# Mutating a nanobody against an archaeal ACT domain

The target is an ACT domain-containing protein from Candidatus Micrarchaeota.

Target sequence: MKTIVISADDKVGLLADISYLLAKAKINIETICVDVFSGRAVISLEVTDPVKGKQVVEAGGYKVEDLNAVVIKINEKDLSKVTKQLTDEGLKVQNVQVLAKDNHEMVYSMVVDKPKRANTLLQPHLITNKSYY

Starting nanobody, numbered sequentially along the chain: QVQLQESGGGLVQPGGSLRLSCAASGLTGRIFLWSWYRQAPGKERELVATTIGSGGITQYADSVKGRFTISRDNAKNTVSLQMNSLKPEDTAVYYCNLLSSSGGDYDEYWGQGTQVTVSS

This is the structural model for those sequences.
């Protein structure tokens, strides 16, 4: 797993700050996806060292999701359906947090025991808005 | 060695427009992000706008949203800032800033600044 996810208020300087924190730590950023909901930003970064990346970004004052979290965008009414889909496949869902919302569209972070499997099962719901470098 | 050259500053009436440009020469890495900062006399330098990634993700300071537009031209290694509906409060020296990447190393570069004066 090479992805870290940050949630924060959507302010100018957010992306620049995170980029400079990782750059100073010599952590290469391979892709960036950003989703903005009602003034909240959810940022997904593919990085060469996600453990160190999480530590560095947290030391900079940002909230970084658990490295075992899967992040999805769904209507709030569908949360129980999605969690049942995971548990029916034998996955354990340990923590569910709301990272952002806009009316009934929600961005959830879900800590799971098998994150690669969960990403596959929930592929249609994964957040995506990629920029490459 | 990488150099950033800014242009397009000047004196303008309130409500007017200016377009700033910044070109990178000598760049051997990839452009990761561009930013425009500004600094008025006696004030702290502030971030005005940034553009990041190949998809052109942008962010703006609240004070300039809807009036300023950042854009980049990848073929020319340039970034521009279109400034419309200018106000006296926009008077400042504007600096471009570049974060580039090469082989896992990142380097930051600053332009020399260009003066923008909005005078009533």
């Amino acid at each position: 797993m090479k992805t870290i996810v940050i949630s924060a208020d959507d302010k100018v300087g957010l992306l620049a700050d995170i980029s400079y924190l990782l750059a100073k730590a010599k952590i290469n950023i391979e892709t960036i996806c950003v989703d903005v909901f009602s003034g909240r930003a959810v940022i997904s970064l593919e990085v060469t060292d996600p453990v160190k990346g999480k530590q560095v970004v947290e030391a900079g004052g940002y909230k970084v999701e658990d490295l075992n979290a899967v992040v999805i965008k769904i209507n709030e009414k569908d949360l129980s359906k999605v969690t049942k889909q995971l548990t029916d496949e034998g996955l354990k869902v340990q923590n569910v947090q709301v990272l952002a919302k806009d009316n009934h569209e929600m961005v959830y972070s879900m800590v799971v025991d098998k994150p690669k499997r969960a990403n596959t099962l929930l592929q249609p719901h994964l957040i995506t808005n990629k920029s490459y470098y | 060695q990488v150099q950033l050259q800014e242009s397009g500053g000047g004196l303008v009436q309130p409500g007017g427009s200016l377009r700033l440009s910044c070109a990178a020469s000598g760049l051997t890495g990839r452009i990761f992000l561009w930013s425009w900062y500004r600094q008025a006399p006696g004030k702290e330098r502030e971030l005005v706008a940034t553009t990041i990634g190949s998809g052109g993700i942008t962010q703006y300071a609240d004070s300039v949203k809807g009036r300023f537009t950042i854009s980049r031209d990848n073929a020319k290694n340039t970034v521009s800032l279109q400034m419309n509906s200018l106000k006296p409060e926009d008077t400042a020296v504007y600096y471009c800033n570049l974060l580039s990447s090469s082989g896992g190393d990142y380097d930051e570069y600053w332009g020399q600044g260009t003066q923008v004066t909005v005078s009533s």

All structures and outcomes here are model predictions, not experimental measurements.

## 1. I52W, G53W, S54F

With I52W, G53W and S54F in CDR2, the mutant scores below the starting design. The binder's I52 originally packs against target L15 and I32, while G53 and S54 only graze target Y132. The mutant cannot be placed with confidence, perhaps because three aromatic side chains crowd the loop. The starting nanobody remains the working design.

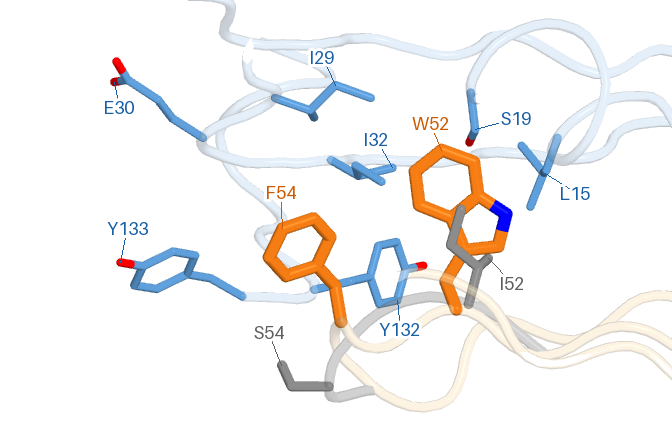
I52W and S54F near target L15, I32 and Y132, with old side chains gray, new ones orange and target residues blue. Only one of the repeated predictions is pictured each time, with dashes for its possible hydrogen bonds; a bond that most other predictions lack is treated as absent in the text.

## 2. F32L

F32L, in CDR1, improves the modelled interface. Phenylalanine lies against target S19, I29 and Y133, whereas leucine keeps only Y133. Nearby, binder L33 gains packing with target L15 and S19, and Y106 gains a hydrogen bond to the target's I27 backbone, although Q59 stops packing against target L15. The smaller side chain may let its neighbours settle closer. F32L joins the working design.

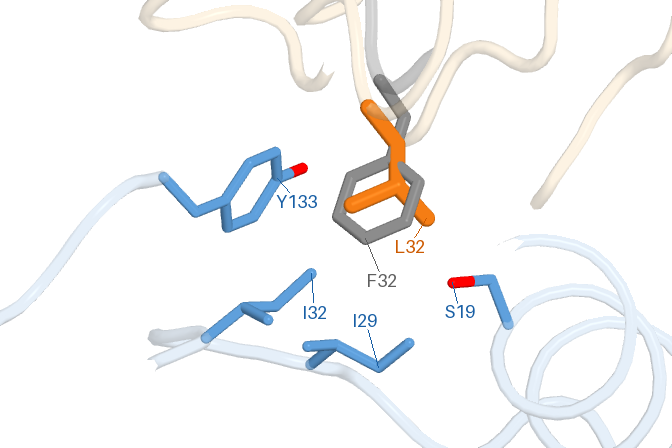
F32L beside target S19, I29, I32 and Y133.

## 3. L33F, S54P

Pairing L33F with S54P is predicted to be very harmful. In the working design, L33 rests on target L15, A16 and S19, and S54 hydrogen-bonds to the backbone of target Y132 and packs against Y133. No reliable binding pose survives. Either the bulkier ring or the rigid proline could be responsible, and both are dropped.

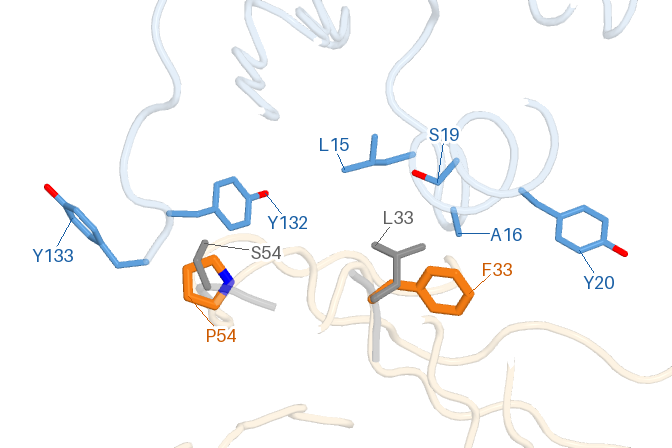
L33F and S54P with target L15, A16, S19, Y132 and Y133.

## 4. L33F

L33F alone scores far below the working design. The complex again becomes uncertain, so this mutation is enough to explain the previous result. Leucine fits against the target helix at L15, A16 and S19, where a broad, rigid ring probably lacks room. L33 stays.

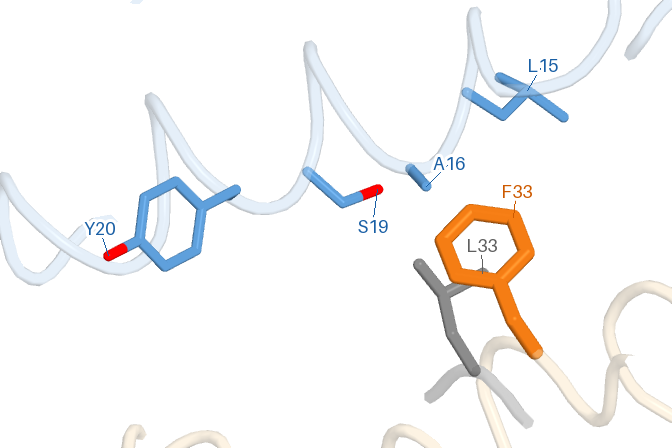
L33F facing target L15, A16, S19 and Y20.

## 5. L33P, L99F, G103L

Under L33P, L99F and G103L, the modelled interface deteriorates sharply. L33 and CDR3's L99 cover adjoining helical surface, with L99 on target S19, Y20 and A23, while G103 has no lasting contact. The mutant has no dependable pose. Proline could distort CDR1, but the three effects cannot be separated, and none of the mutations is kept.

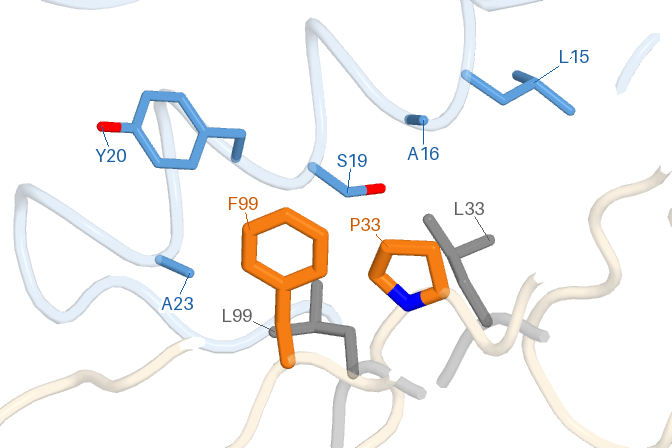
L33P and L99F along target L15, A16, S19, Y20 and A23.

## 6. S54T

The conservative swap S54T is predicted to be harmful. Serine hydrogen-bonds to the target's Y132 backbone and packs against Y133, but threonine holds no steady contact. Its extra methyl group may disturb this particular arrangement at the target's C-terminus. The working design keeps serine.

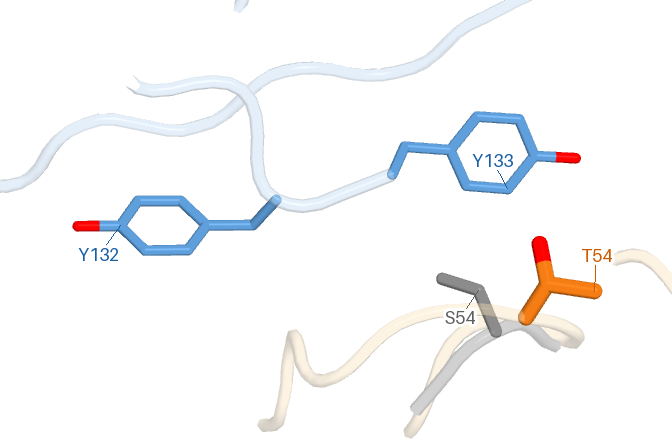
S54T near target Y132 and Y133.

## 7. I57G, G104N

I57G with G104N scores above the working design. Glycine gives up isoleucine's packing on the target strand at I32, C33 and V34, and only brushes V34 and Y132. In CDR3, asparagine packs against target K26, which glycine hardly reaches.

Binder L32 and I52 gain contact with target I32, and T50 with target L15, while L33 loses target L15 and S19. Removing a side chain may let CDR2 reseat on the strand, though either mutation could supply the benefit. Both carry forward.

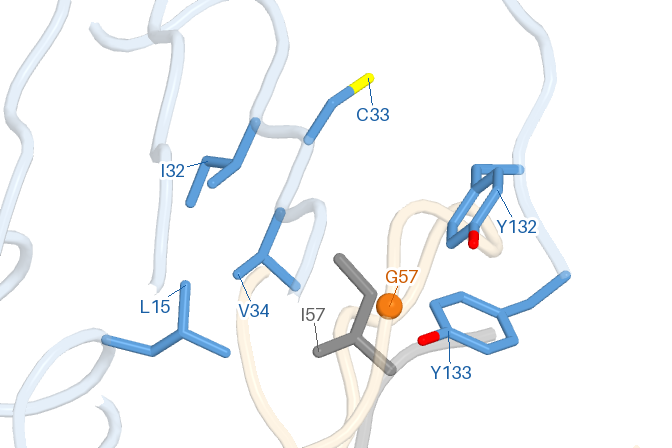
I57G beside target I32, C33, V34 and Y132.

## 8. I52T, L99F

The modelled interface improves with I52T and L99F. Threonine retains isoleucine's contact with target I32 but releases L15 and C33. Phenylalanine extends position 99's reach from target Y20 to S19 as well. Binder L33 picks up target L15 and I32, R30 meets target E30, and A61 loses target V12.

Less bulk at the strand and more at the helix plausibly fits better. L99F is evidently tolerable here, despite appearing in mutant 5. Both mutations are adopted.

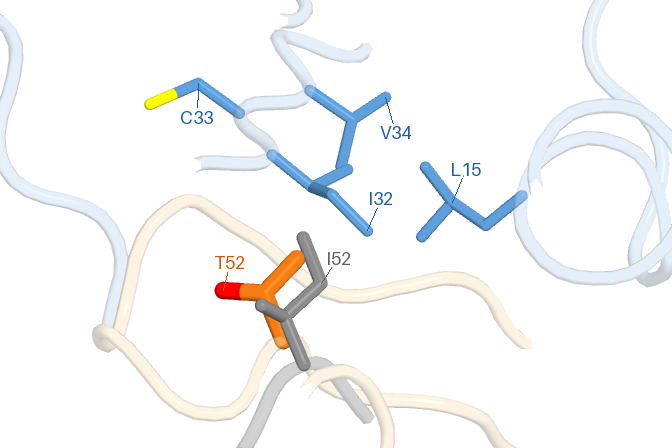
I52T among target L15, I32, C33 and V34.

## 9. T52I, N104G

Two reversions, T52I and N104G, are predicted to be very harmful. T52 packs on target I32, N104 skims target K26, I27 and N28, and replacing them leaves no convincing pose. Both original residues were tolerated earlier, so their effect seems to depend on the surrounding mutations. T52 and N104 remain.

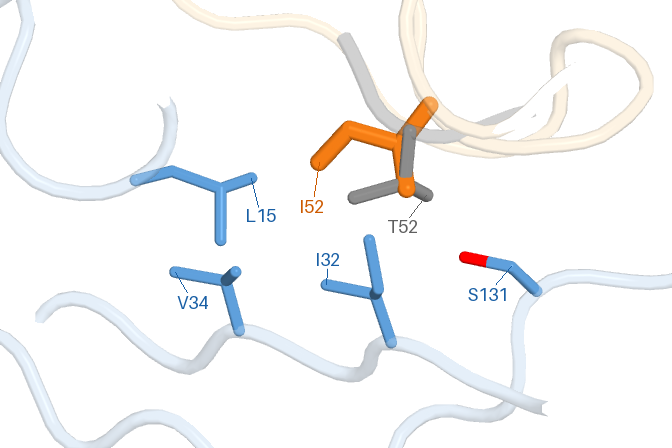
T52I near target L15, I32, V34 and S131.

## 10. G56Q, Q59I, Y106F

Together, G56Q, Q59I and Y106F score far below the working design. G56 makes a backbone hydrogen bond with target V34. Q59 hydrogen-bonds to target D10 and the K11 and L15 backbones, and Y106 to the target's I27 and I29 backbones.

The mutant's placement is uncertain. Isoleucine and phenylalanine lack side-chain hydrogen-bonding groups, and glutamine may strain a glycine-friendly turn, so there are several possible causes. All three are discarded.

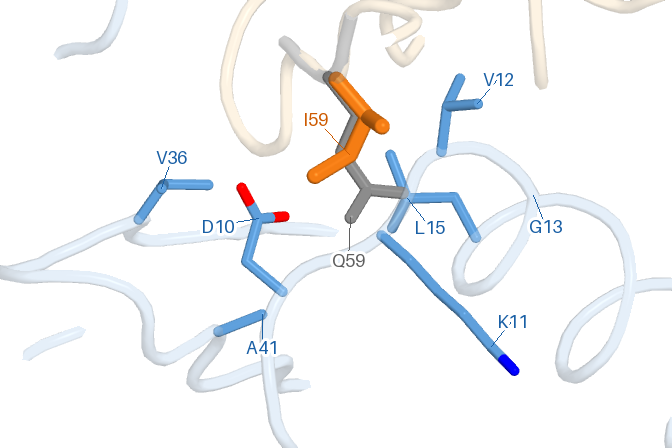
Q59I, laid onto the earlier design's pose, near target D10, K11, V12 and L15.

## 11. G56P, G57S, G103M

G56P, G57S and G103M make the modelled interface deteriorate greatly. Proline, which has no backbone NH, loses glycine's hydrogen bond to target V34 and touches target S131 instead. S57 adds packing on target C33 and V34 and a hydrogen bond to the V34 backbone, while M103 finds no stable partner.

Binder L33 and S54 also lose their contacts with target I32. The new contacts apparently do not compensate for a disturbed grip on the strand, and the working design stands.

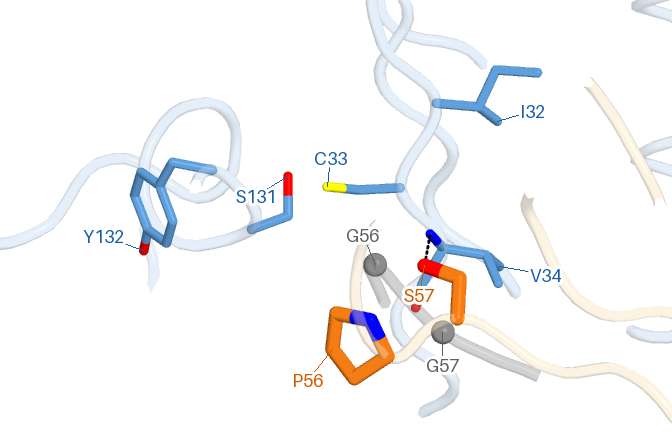
G56P and G57S along target I32, C33, V34 and S131.

## 12. S54T, S101R, Y106Q

The combination of S54T, S101R and Y106Q is predicted to be helpful. Where S101 scarcely touches target I29, arginine hydrogen-bonds to that residue's backbone, packs on target N28 and forms a salt bridge with target E30. Q106 preserves tyrosine's hydrogen bonds to the target's I27 and I29 backbones and its packing on A23, while trading I29 packing for N28. T54 loses serine's hydrogen bond to the target's I32 backbone.

Binder R30 gains a salt bridge to target E30, and N104 a hydrogen bond to target N28. R30's hydrogen bond to the target's I29 backbone and D105's salt bridge to target K26 disappear. The richer polar network probably explains the gain, and S54T, harmful alone earlier, may just be a passenger. All three enter the working design.

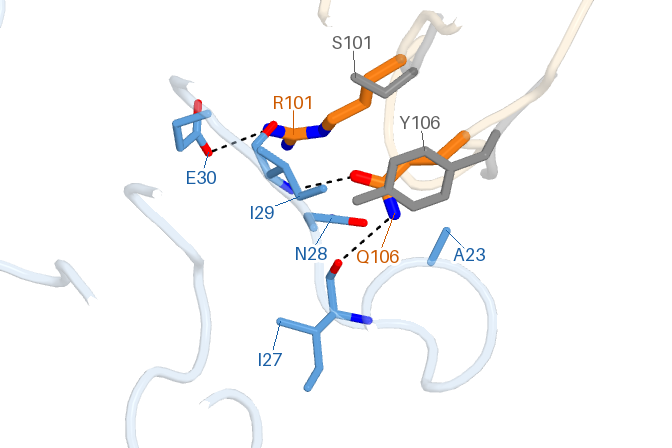
Y106Q and S101R around target A23, I27, N28, I29 and E30.

## 13. G57F, G103H

With G57F and G103H, the mutant scores far below the working design. The glycines make only glancing contact, with target V34 and N28 respectively, yet replacing them leaves no trustworthy pose. Lost contacts explain little, so crowding or altered loop shape is more likely. Both glycines stay.

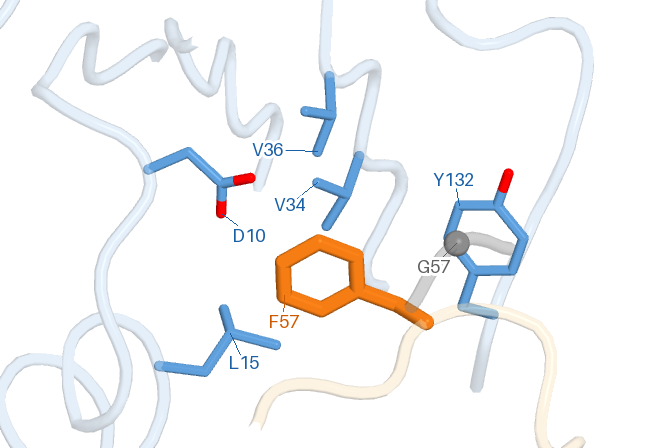
G57F near target D10, L15, V34 and V36.

## 14. L32F, T52V

The modelled interface deteriorates badly after L32F and T52V. L32 packs on target I29 and T52 on target I32, and the mutant has no well-defined pose. Phenylalanine restores bulk whose removal helped earlier, while valine keeps threonine's shape without its hydroxyl. Either could matter, and neither is retained.

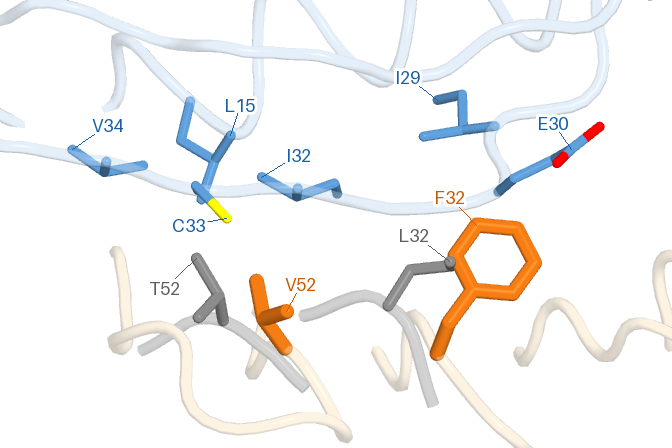
T52V and L32F with target L15, I29, I32 and V34.

## 15. L33N, G55Y, N104H

L33N, G55Y and N104H are predicted to be strongly harmful as a set. L33 packs on target L15 and I32, G55 pairs with the target's I32 backbone, and N104 hydrogen-bonds to target N28. The mutant cannot be positioned reliably. A polar amide in a hydrophobic patch and a ring in a tight loop are both plausible causes. The set is rejected.

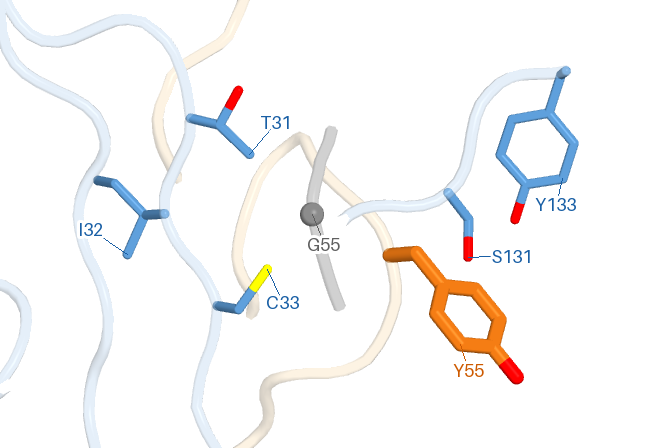
G55Y, laid onto the earlier design's pose, beside target T31, I32 and C33.

## 16. G57P, Q59D

G57P plus Q59D scores well below the working design, by a large margin. G57 lies just at the edge of target V34, while Q59 hydrogen-bonds to target D10 and the K11 backbone and packs on V12 and L15. No clear pose emerges. Aspartate would bring negative charge near target D10, and proline would restrict CDR2. Neither carries forward.

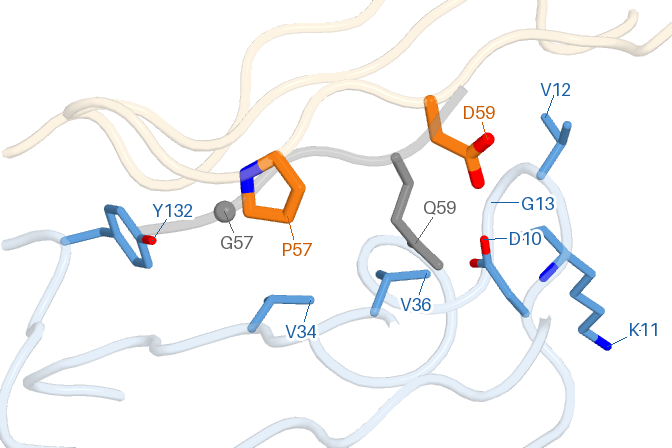
Q59D and G57P near target D10, K11, V12 and V34.

## 17. L32V, T54H

L32V and T54H cause a large deterioration in the modelled interface. Valine still packs on target I29. H54 and G56 even gain backbone hydrogen bonds to target I32, where T54 only grazes target T31 and S131.

In CDR3, however, R101 loses its hydrogen bond to the target's I29 backbone, and N104 and Q106 lose their contacts with target N28. A gain in one loop seems to come at a greater cost in another. The working design is unchanged.

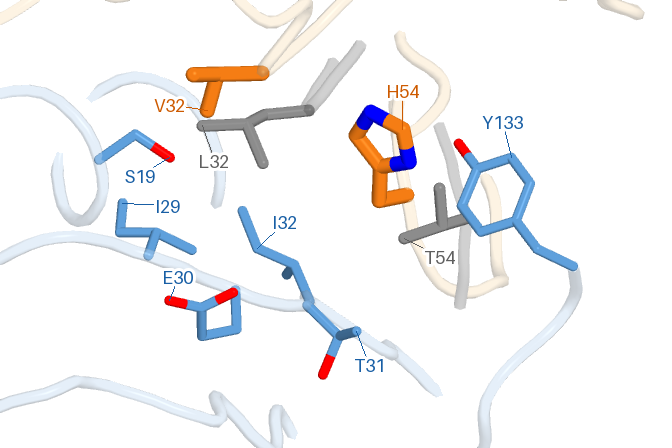
T54H and L32V near target I29, E30, T31 and I32.

## 18. L32F, T50R

Combining L32F with T50R is predicted to be very harmful. L32 sits on target I29 and T50 on target L15, and the mutant yields no credible pose. Both replacements add bulk, and arginine also puts a charge by a hydrophobic side chain, though their effects are not separated. Both are set aside.

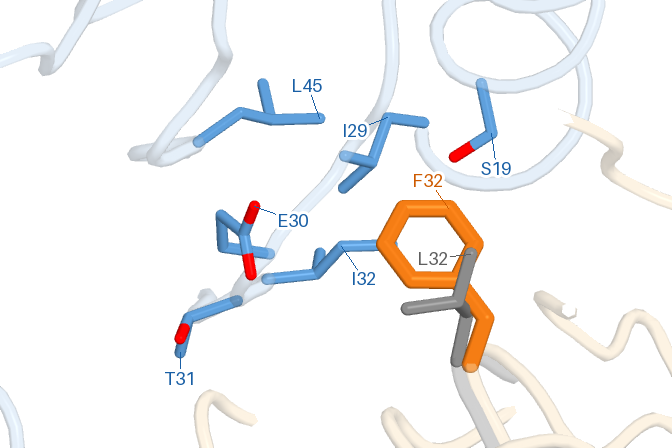
L32F, laid onto the earlier design's pose, near target S19, I29 and I32.

## What this target wants from a binder

The best design is mutant 12, carrying F32L, I52T, S54T, I57G, L99F, S101R, G104N and Y106Q. It scores far above the start and has a confidently predicted interface.

Final sequence: QVQLQESGGGLVQPGGSLRLSCAASGLTGRILLWSWYRQAPGKERELVATTTGTGGGTQYADSVKGRFTISRDNAKNTVSLQMNSLKPEDTAVYYCNLFSRSGNDQDEYWGQGTQVTVSS

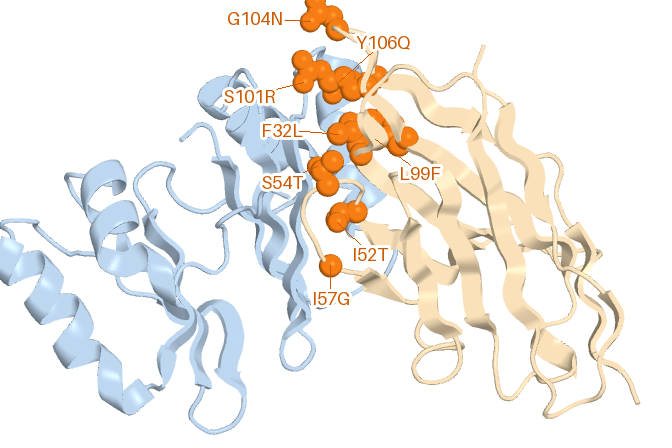
The final complex, with the target pale blue, the binder pale orange and side chains that differ from the start as orange spheres.

The predictions favor modest side chains on the target's hydrophobic patch at L15, I29 and I32: leucines at binder positions 32 and 33, and threonines at 50 and 52. An aromatic ring fits at 99, against target S19, Y20 and A23. In CDR2 they favor glycines at 55 to 57, with G55 and G56 pairing with the target backbone at I32 and V34.

Around this core, the favored contacts are mostly polar. Binder R30 and R101 form salt bridges with target E30, while N104 and Q106 hydrogen-bond along the target's I27 to I29 loop. Q59 and K65 engage target D10, E108 hydrogen-bonds to target Y20, and framework L47 covers target V12.

The clearest things to avoid, by these predictions, are phenylalanines at 32 and 33, each tested in isolation. Evidence from combined mutations also argues against bulky residues or proline in the CDR2 glycine stretch, hydrophobic or acidic replacements for Q59, and changes that loosen CDR3's hold around target N28.